# Mutations in a minibinder against a Hyphomicrobiales RNA-binding protein

Target, an RNA-binding protein from Hyphomicrobiales: MAAGEQRIDKWLFFARVVKSRSLAQKLAVSGAVRVNREKISHAARLVRPGDVLTISIHDRIRILKILDSGDRRGPAPEAALLFQDLTSARADAKPAVSQDEG

Starting design, a 72-residue minibinder: PPHPLTDYDYIVMFAYIQQAMALGFNKEEIDAIIDMLSEFLARNPIDYEPLNRAFAREVRRLRRERRAREQQ

Predicted complex (target, then binder):
Amino acid sequence: MAAGEQRIDKWLFFARVVKSRSLAQKLAVSGAVRVNREKISHAARLVRPGDVLTISIHDRIRILKILDSGDRRGPAPEAALLFQDLTSARADAKPAVSQDEG
Amino acid sequence: PPHPLTDYDYIVMFAYIQQAMALGFNKEEIDAIIDMLSEFLARNPIDYEPLNRAFAREVRRLRRERRAREQQ
Repeated sequence: MAAGEQRIDKWLFFARVVKSRSLAQKLAVSGAVRVNREKISHAARLVRPGDVLTISIHDRIRILKILDSGDRRGPAPEAALLFQDLTSARADAKPAVSQDEG
Repeated sequence: PPHPLTDYDYIVMFAYIQQAMALGFNKEEIDAIIDMLSEFLARNPIDYEPLNRAFAREVRRLRRERRAREQQ
């Protein structure tokens, strides 16, 4: 298994971007998702850390930088560790502010 | 040669997308705007490094100032 690679439909589900794997697949095939600059059309498209997703869902645009692949759909704080939300610096209730220890 | 957008480029791009959505454009029009923005930014890289450097300098200054005040 390549390091950090994951099908986008699994990633979207594990990251809690969508509520179901079926909706993740629908988004991926409908042209609602871009990986970096490429609009994709396959639910099996592999993504990896460093990729940036631009996602159109429910009249909103989210831009998420992938930080890690997921093993499961865990609770919201765990899912939030899979990405950095580039579209909401204030609404990003990131898991506990990690103080930069100098 | 055009190449990968930085995190900052995506943040700037999102600001324009939000404005386009507030203007009432539909999904196809928003899609076209995203294409234009990403192509423009890929071909016209913006150098954020001076801003990043200035920010880092200020963070260090403020940390030193806080440390000095706590020293008593």

The site centers on the target's strands. On binder helix 1, Tyr10, Phe14 and Ile17 cover target Val52, Ile61, Ile63 and the adjoining helical Leu86 and Thr87, while Asp7 pairs with target Lys65. Binder helix 2 faces basic target residues Arg34, Arg37 and Lys39. All structures and changes in binding are computed rather than measured.

## 1. D31P

D31P reduces predicted binding. Binder Asp31 forms salt bridges with target Arg34 and Lys39, whereas the candidate cannot be placed reliably. Proline removes the charge and probably distorts helix 2.

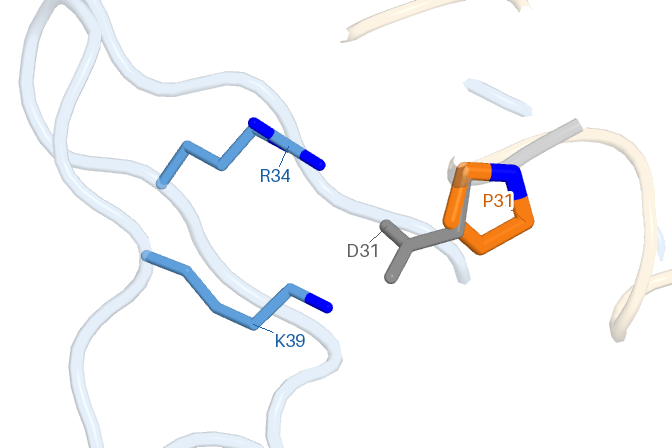
D31P near target Arg34 and Lys39, with the old side chain gray, the new one orange and target residues blue. Throughout, dashed lines are the polar contacts of just the one model drawn; the description keeps to bonds found in a majority of the models.

## 2. F14L, M21K, K27A

With F14L, M21K and K27A, the modelled interaction gets weaker. Binder Phe14 originally rests on target Ile61, Ile63 and Thr87, and binder Met21 on target Arg60, while binder Lys27 is peripheral. The new contacts are uncertain, but leucine may cover the hydrophobic patch less fully than a ring.

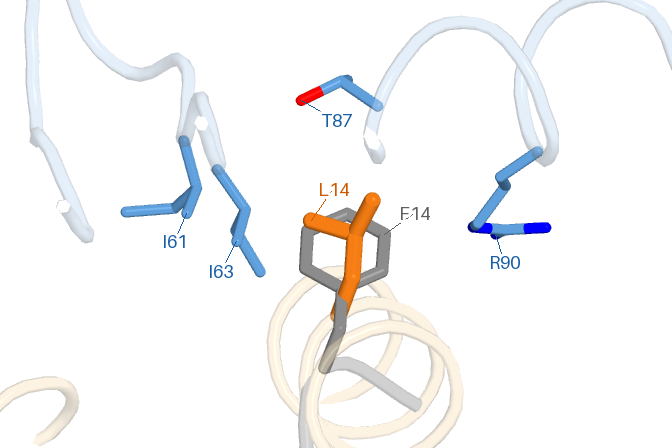
F14L with target Ile61, Ile63, Thr87 and Arg90.

## 3. P2K, M13L, D31P

P2K, M13L and D31P give a large predicted loss, with no dependable model of the complex. The binder again gives up the Asp31 charge. Its Pro2 and Met13 only graze the target, so their contacts do not explain the further decline.

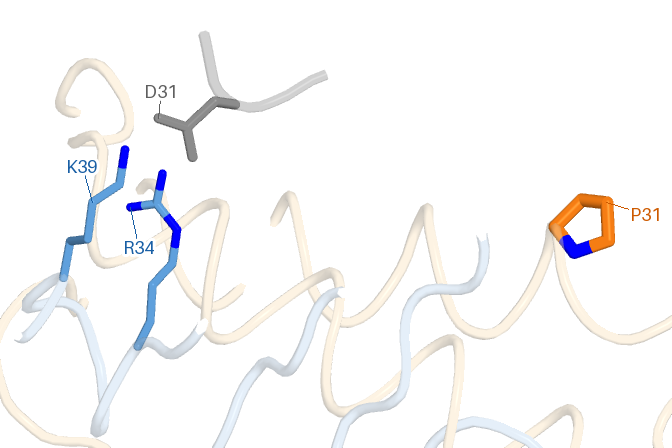
D31P overlaid on the earlier pose, with target Arg34 and Lys39.

## 4. Y10I, D31M, I34N

Y10I, D31M and I34N are predicted to be very harmful, and the binding mode is unresolved. The binder loses a ring against target Val52, Ile63 and Leu86, plus an acid and a nonpolar side chain beside target Arg34. Any of these could contribute.

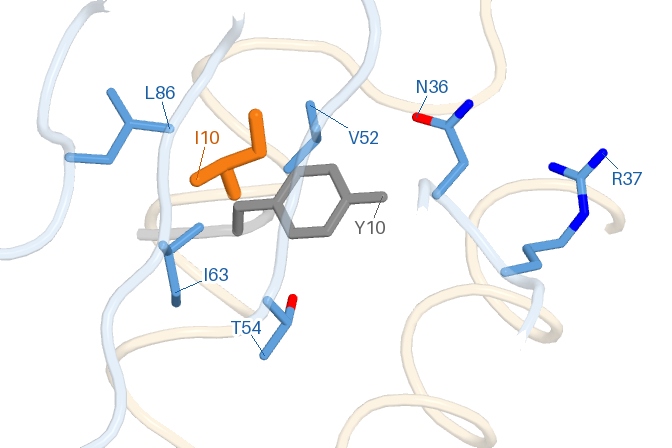
Y10I among target residues including Val52, Ile63 and Leu86.

## 5. Q19F

Q19F improves predicted binding, giving a new best design so far. Neither glutamine nor phenylalanine holds a lasting target contact from this helix 1 position. The binder shifts and its Met21 loses packing against target Arg60, leaving the gain unexplained by contacts.

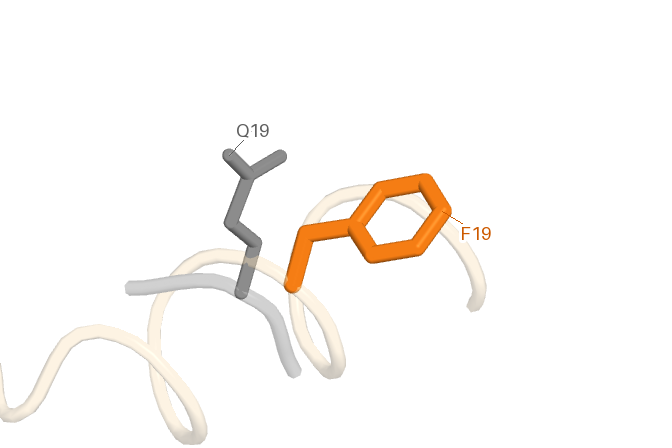
Q19F, with no target residue near enough to draw.

## 6. D7F

The D7F candidate is expected to be a weaker binder than the Q19F design. Phenylalanine keeps the contact with target Leu86 but forfeits the salt bridge to target Lys65, a likely cause. The binder also moves, separating its Phe14 from target Ile61.

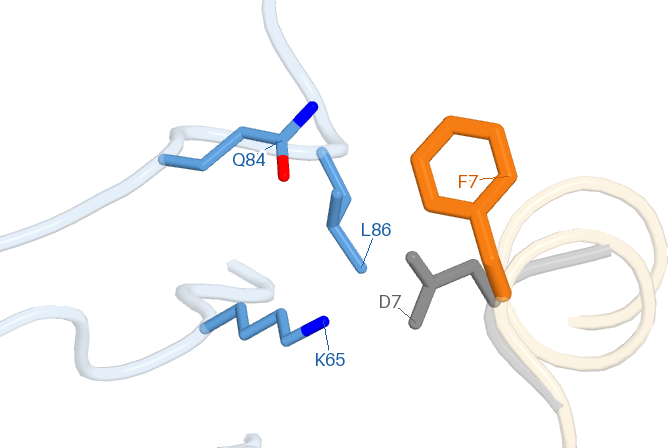
D7F with target Lys65, Gln84 and Leu86.

## 7. M21K, E39D

M21K and E39D leave predicted binding essentially unchanged and are not retained. Binder Lys21 replaces methionine's glancing contacts with a hydrogen bond to the backbone of target Asp59. On helix 2, the shorter acid preserves the salt bridge to target Arg37.

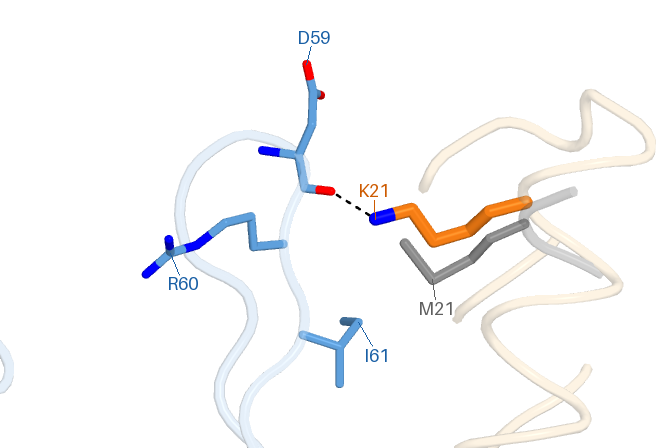
M21K with target Asp59, Arg60 and Ile61.

## 8. A56E

A56E is predicted to be harmless, but brings no clear gain and is not kept. Although the pose changes, neither residue at this helix 3 position engages the target consistently.

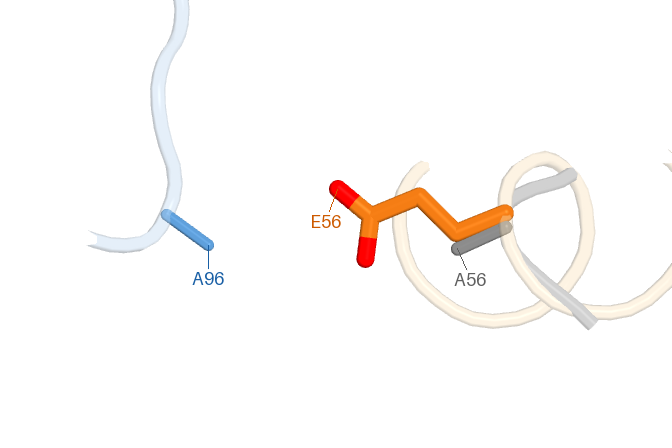
A56E near target Ala96, with the old binder overlaid on the new pose.

## 9. D7E, F14I, A42E

D7E, F14I and A42E sharply reduce predicted binding. The original residues touch target Lys65, the Ile61/Ile63 patch and Arg37, respectively, but their replacements cannot be located with confidence. Losing the aromatic ring is one plausible cause, though it is not isolated.

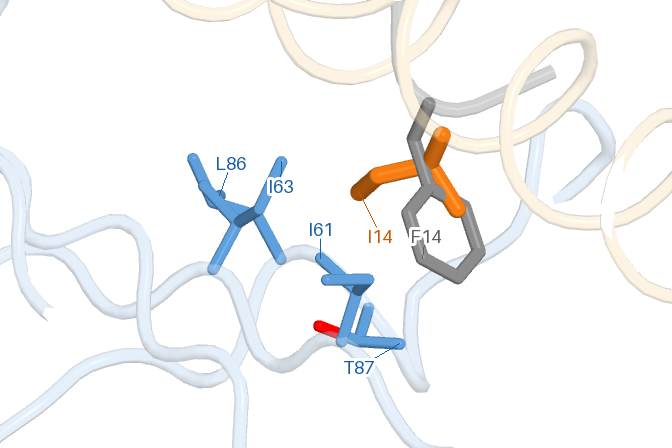
F14I with target Ile61, Ile63, Leu86 and Thr87.

## 10. Y10N, I11W, A42Y

After Y10N, I11W and A42Y, the modelled interaction is much weaker, and no reliable arrangement emerges. Asparagine probably suits the hydrophobic surface under binder Tyr10 poorly. The two larger side chains may also crowd target Leu86 and Arg37.

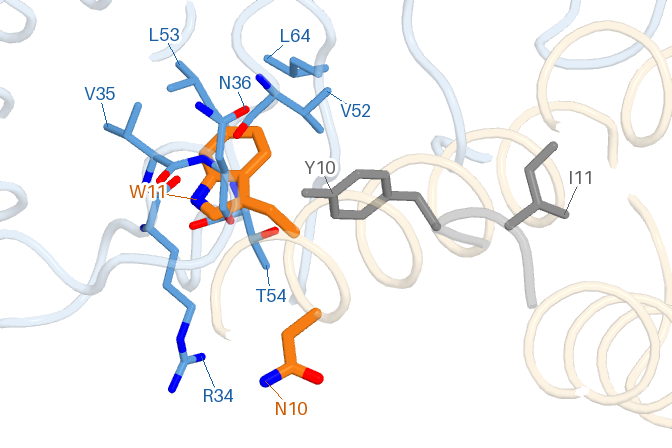
Y10N and I11W overlaid on the earlier pose, with target residues including Asn36, Val52 and Thr54.

## 11. F14Y, S38M, A56E

F14Y, S38M and A56E produce a large predicted gain and join Q19F in the best design so far. Binder Tyr14 keeps the ring contacts with target Ile61, Ile63 and Thr87. Where serine only brushes target Arg37, binder Met38 lies against both target Arg34 and Arg37, plausibly along their hydrocarbon stems.

In the shifted pose, binder Ile11 meets target Ala89. Binder Glu56 now touches target Val97 and hydrogen-bonds to the backbone of target Ser98, in the C-terminal loop. A56E alone is neutral in candidate 8, so any benefit from it appears to depend on the accompanying mutations.

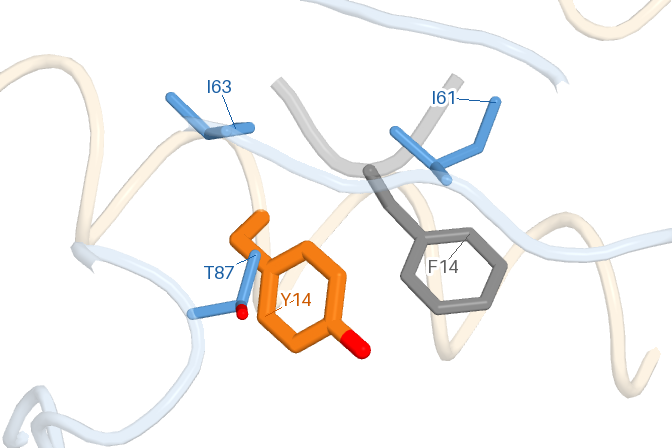
F14Y with target Ile61, Ile63 and Thr87, the old binder overlaid on the new pose.

## 12. Y8K, E49A

Y8K and E49A are predicted to be helpful together, and both are carried forward. Binder position 8 loses its contact with target Ala91, and position 49 on helix 3 has no persistent partner before or after. The contacts do not account for the improvement.

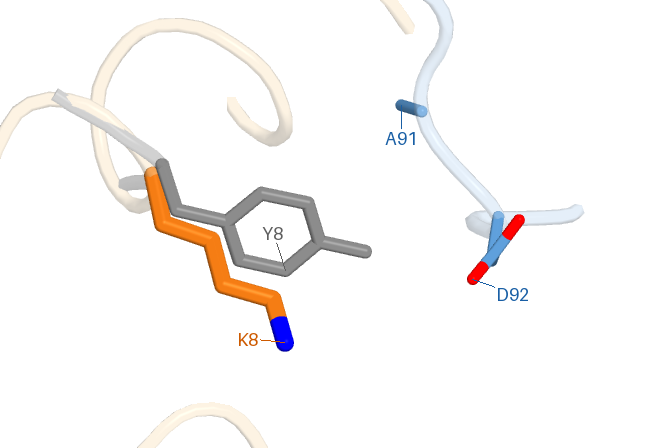
Y8K with target Ala91 and Asp92.

## 13. L5D, F19Y, N52M

L5D, F19Y and N52M greatly reduce predicted binding relative to candidate 12. Asp5, in a binder loop, adds a salt bridge to target Arg37. However, binder Phe19 by now rests on target Pro95, Ala96 and Val97, and tyrosine loses these contacts, perhaps because its hydroxyl fits that nonpolar stretch poorly. Binder position 52 loses its faint loop contacts, and binder Ile11 and Tyr16 also let go of the loop.

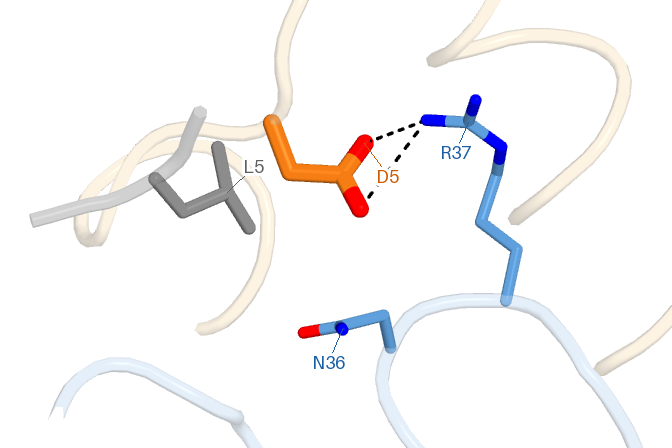
L5D with target Asn36 and Arg37.

## 14. D7L, Y14T, V59S

The candidate with D7L, Y14T and V59S is expected to be a much weaker binder. Leucine still touches target Lys65 but cannot pair with its charge, threonine no longer reaches target Ile61, and serine releases target Val97. Binder Ile11 and Tyr16 lose loop contacts too, suggesting damage spread across the interface.

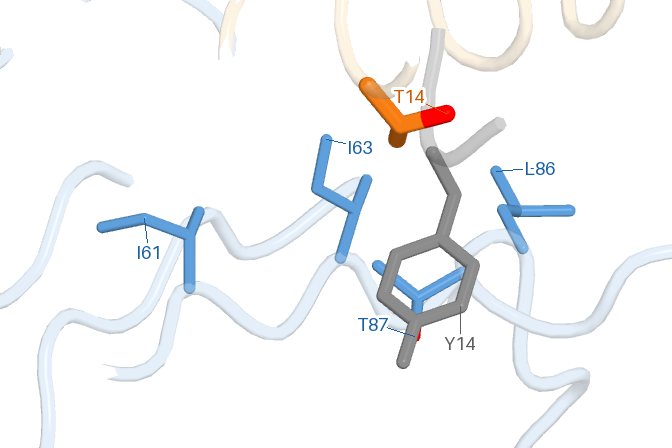
Y14T with target Ile61, Ile63, Leu86 and Thr87.

## 15. D7F, I11V

D7F and I11V cause a large predicted loss. The salt bridge to target Lys65 disappears, and valine lacks isoleucine's contacts with target Ala89 and Ala91. Binder Tyr16 and Phe19 also leave target Pro95. The loss exceeds that of D7F alone, hinting that length at position 11 matters, although the parent designs differ.

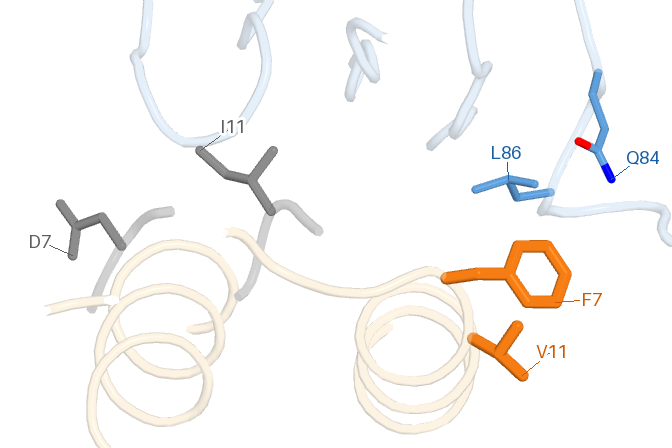
D7F and I11V with target Gln84 and Leu86, the old binder overlaid on the new pose.

## 16. M38G

M38G makes the modelled interaction much weaker. Glycine offers a backbone hydrogen bond to target Arg37 in place of methionine's packing against target Arg34 and Arg37. Contacts with target Ala89 and Pro95 also vanish. This single mutation suggests that binder Met38 supports the wider interface, though glycine may also destabilize helix 2.

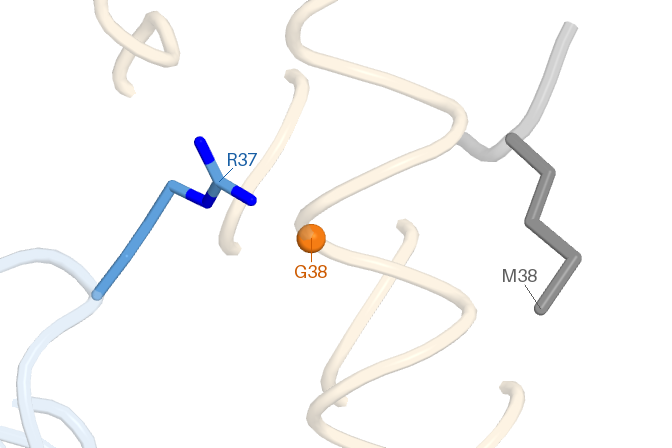
M38G with target Arg37, the old binder overlaid on the new pose.

## 17. M38S, E56A

M38S and E56A, both returns to starting residues, are predicted to be very harmful together. Binder Ser38 loses the packing against target Arg34 and only skims target Arg37. Binder Ala56 keeps target Val97 but loses the hydrogen bond to target Ser98. F14Y therefore seems insufficient to sustain the gain of candidate 11.

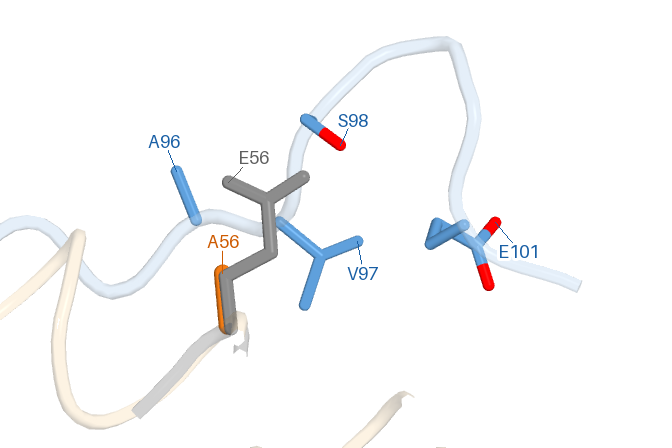
E56A with target Ala96, Val97, Ser98 and Glu101.

## 18. Y14Q, N52E, E56M

With Y14Q, N52E and E56M, predicted binding falls steeply. Binder Gln14 retains target Thr87 but loses target Ile61 and Ile63, consistent with a polar side chain covering them poorly. Neither new helix 3 residue holds the target loop, and binder Ile11 and Tyr16 lose their contacts with it.

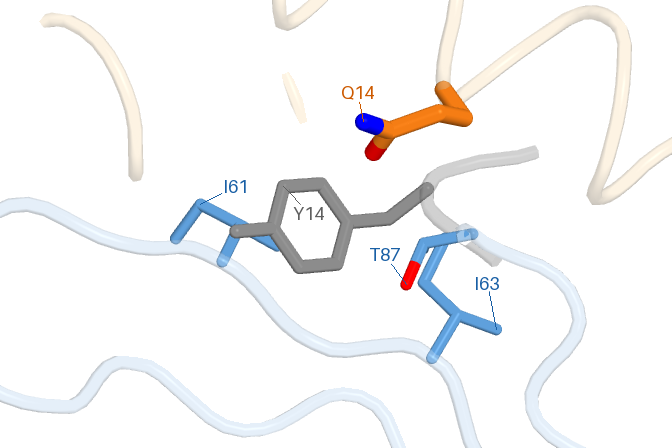
Y14Q with target Ile61, Ile63 and Thr87, the old binder overlaid on the new pose.

## The resulting design

Candidate 12 is the best overall and is expected to bind much more strongly than the starting design. It carries Y8K, F14Y, Q19F, S38M, E49A and A56E, and its interface is predicted with confidence.

Final sequence: PPHPLTDKDYIVMYAYIQFAMALGFNKEEIDAIIDMLMEFLARNPIDYAPLNRAFEREVRRLRRERRAREQQ

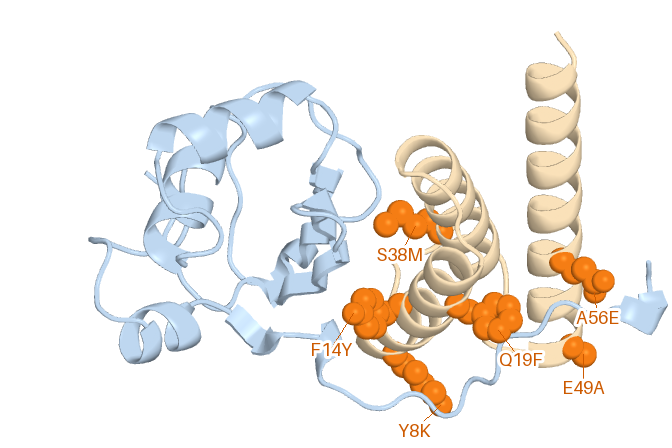
The final complex, with the target pale blue, the binder pale orange and side chains that differ from the start as orange spheres.

## What this target wants from a binder

The predictions favor aromatic residues at binder positions 10 and 14, over the hydrophobic patch around target Ile63, although every replacement there comes with other mutations. They also favor aspartates at binder positions 7 and 31, facing target Lys65 and Arg34/Lys39, and a long nonpolar side chain, methionine, at binder position 38 against target Arg34 and Arg37.

The strongest predicted binders also hold the target's C-terminal loop. The final design does so with side chains including its Ile11, Tyr16, Phe19 and Val59, plus a hydrogen bond from its Glu56.

The models argue against proline at binder position 31, glycine at 38, uncharged residues at 7 and non-aromatic residues at 10 or 14. An added salt bridge or hydrogen bond does not guarantee a predicted gain, especially when packing against the loop is lost.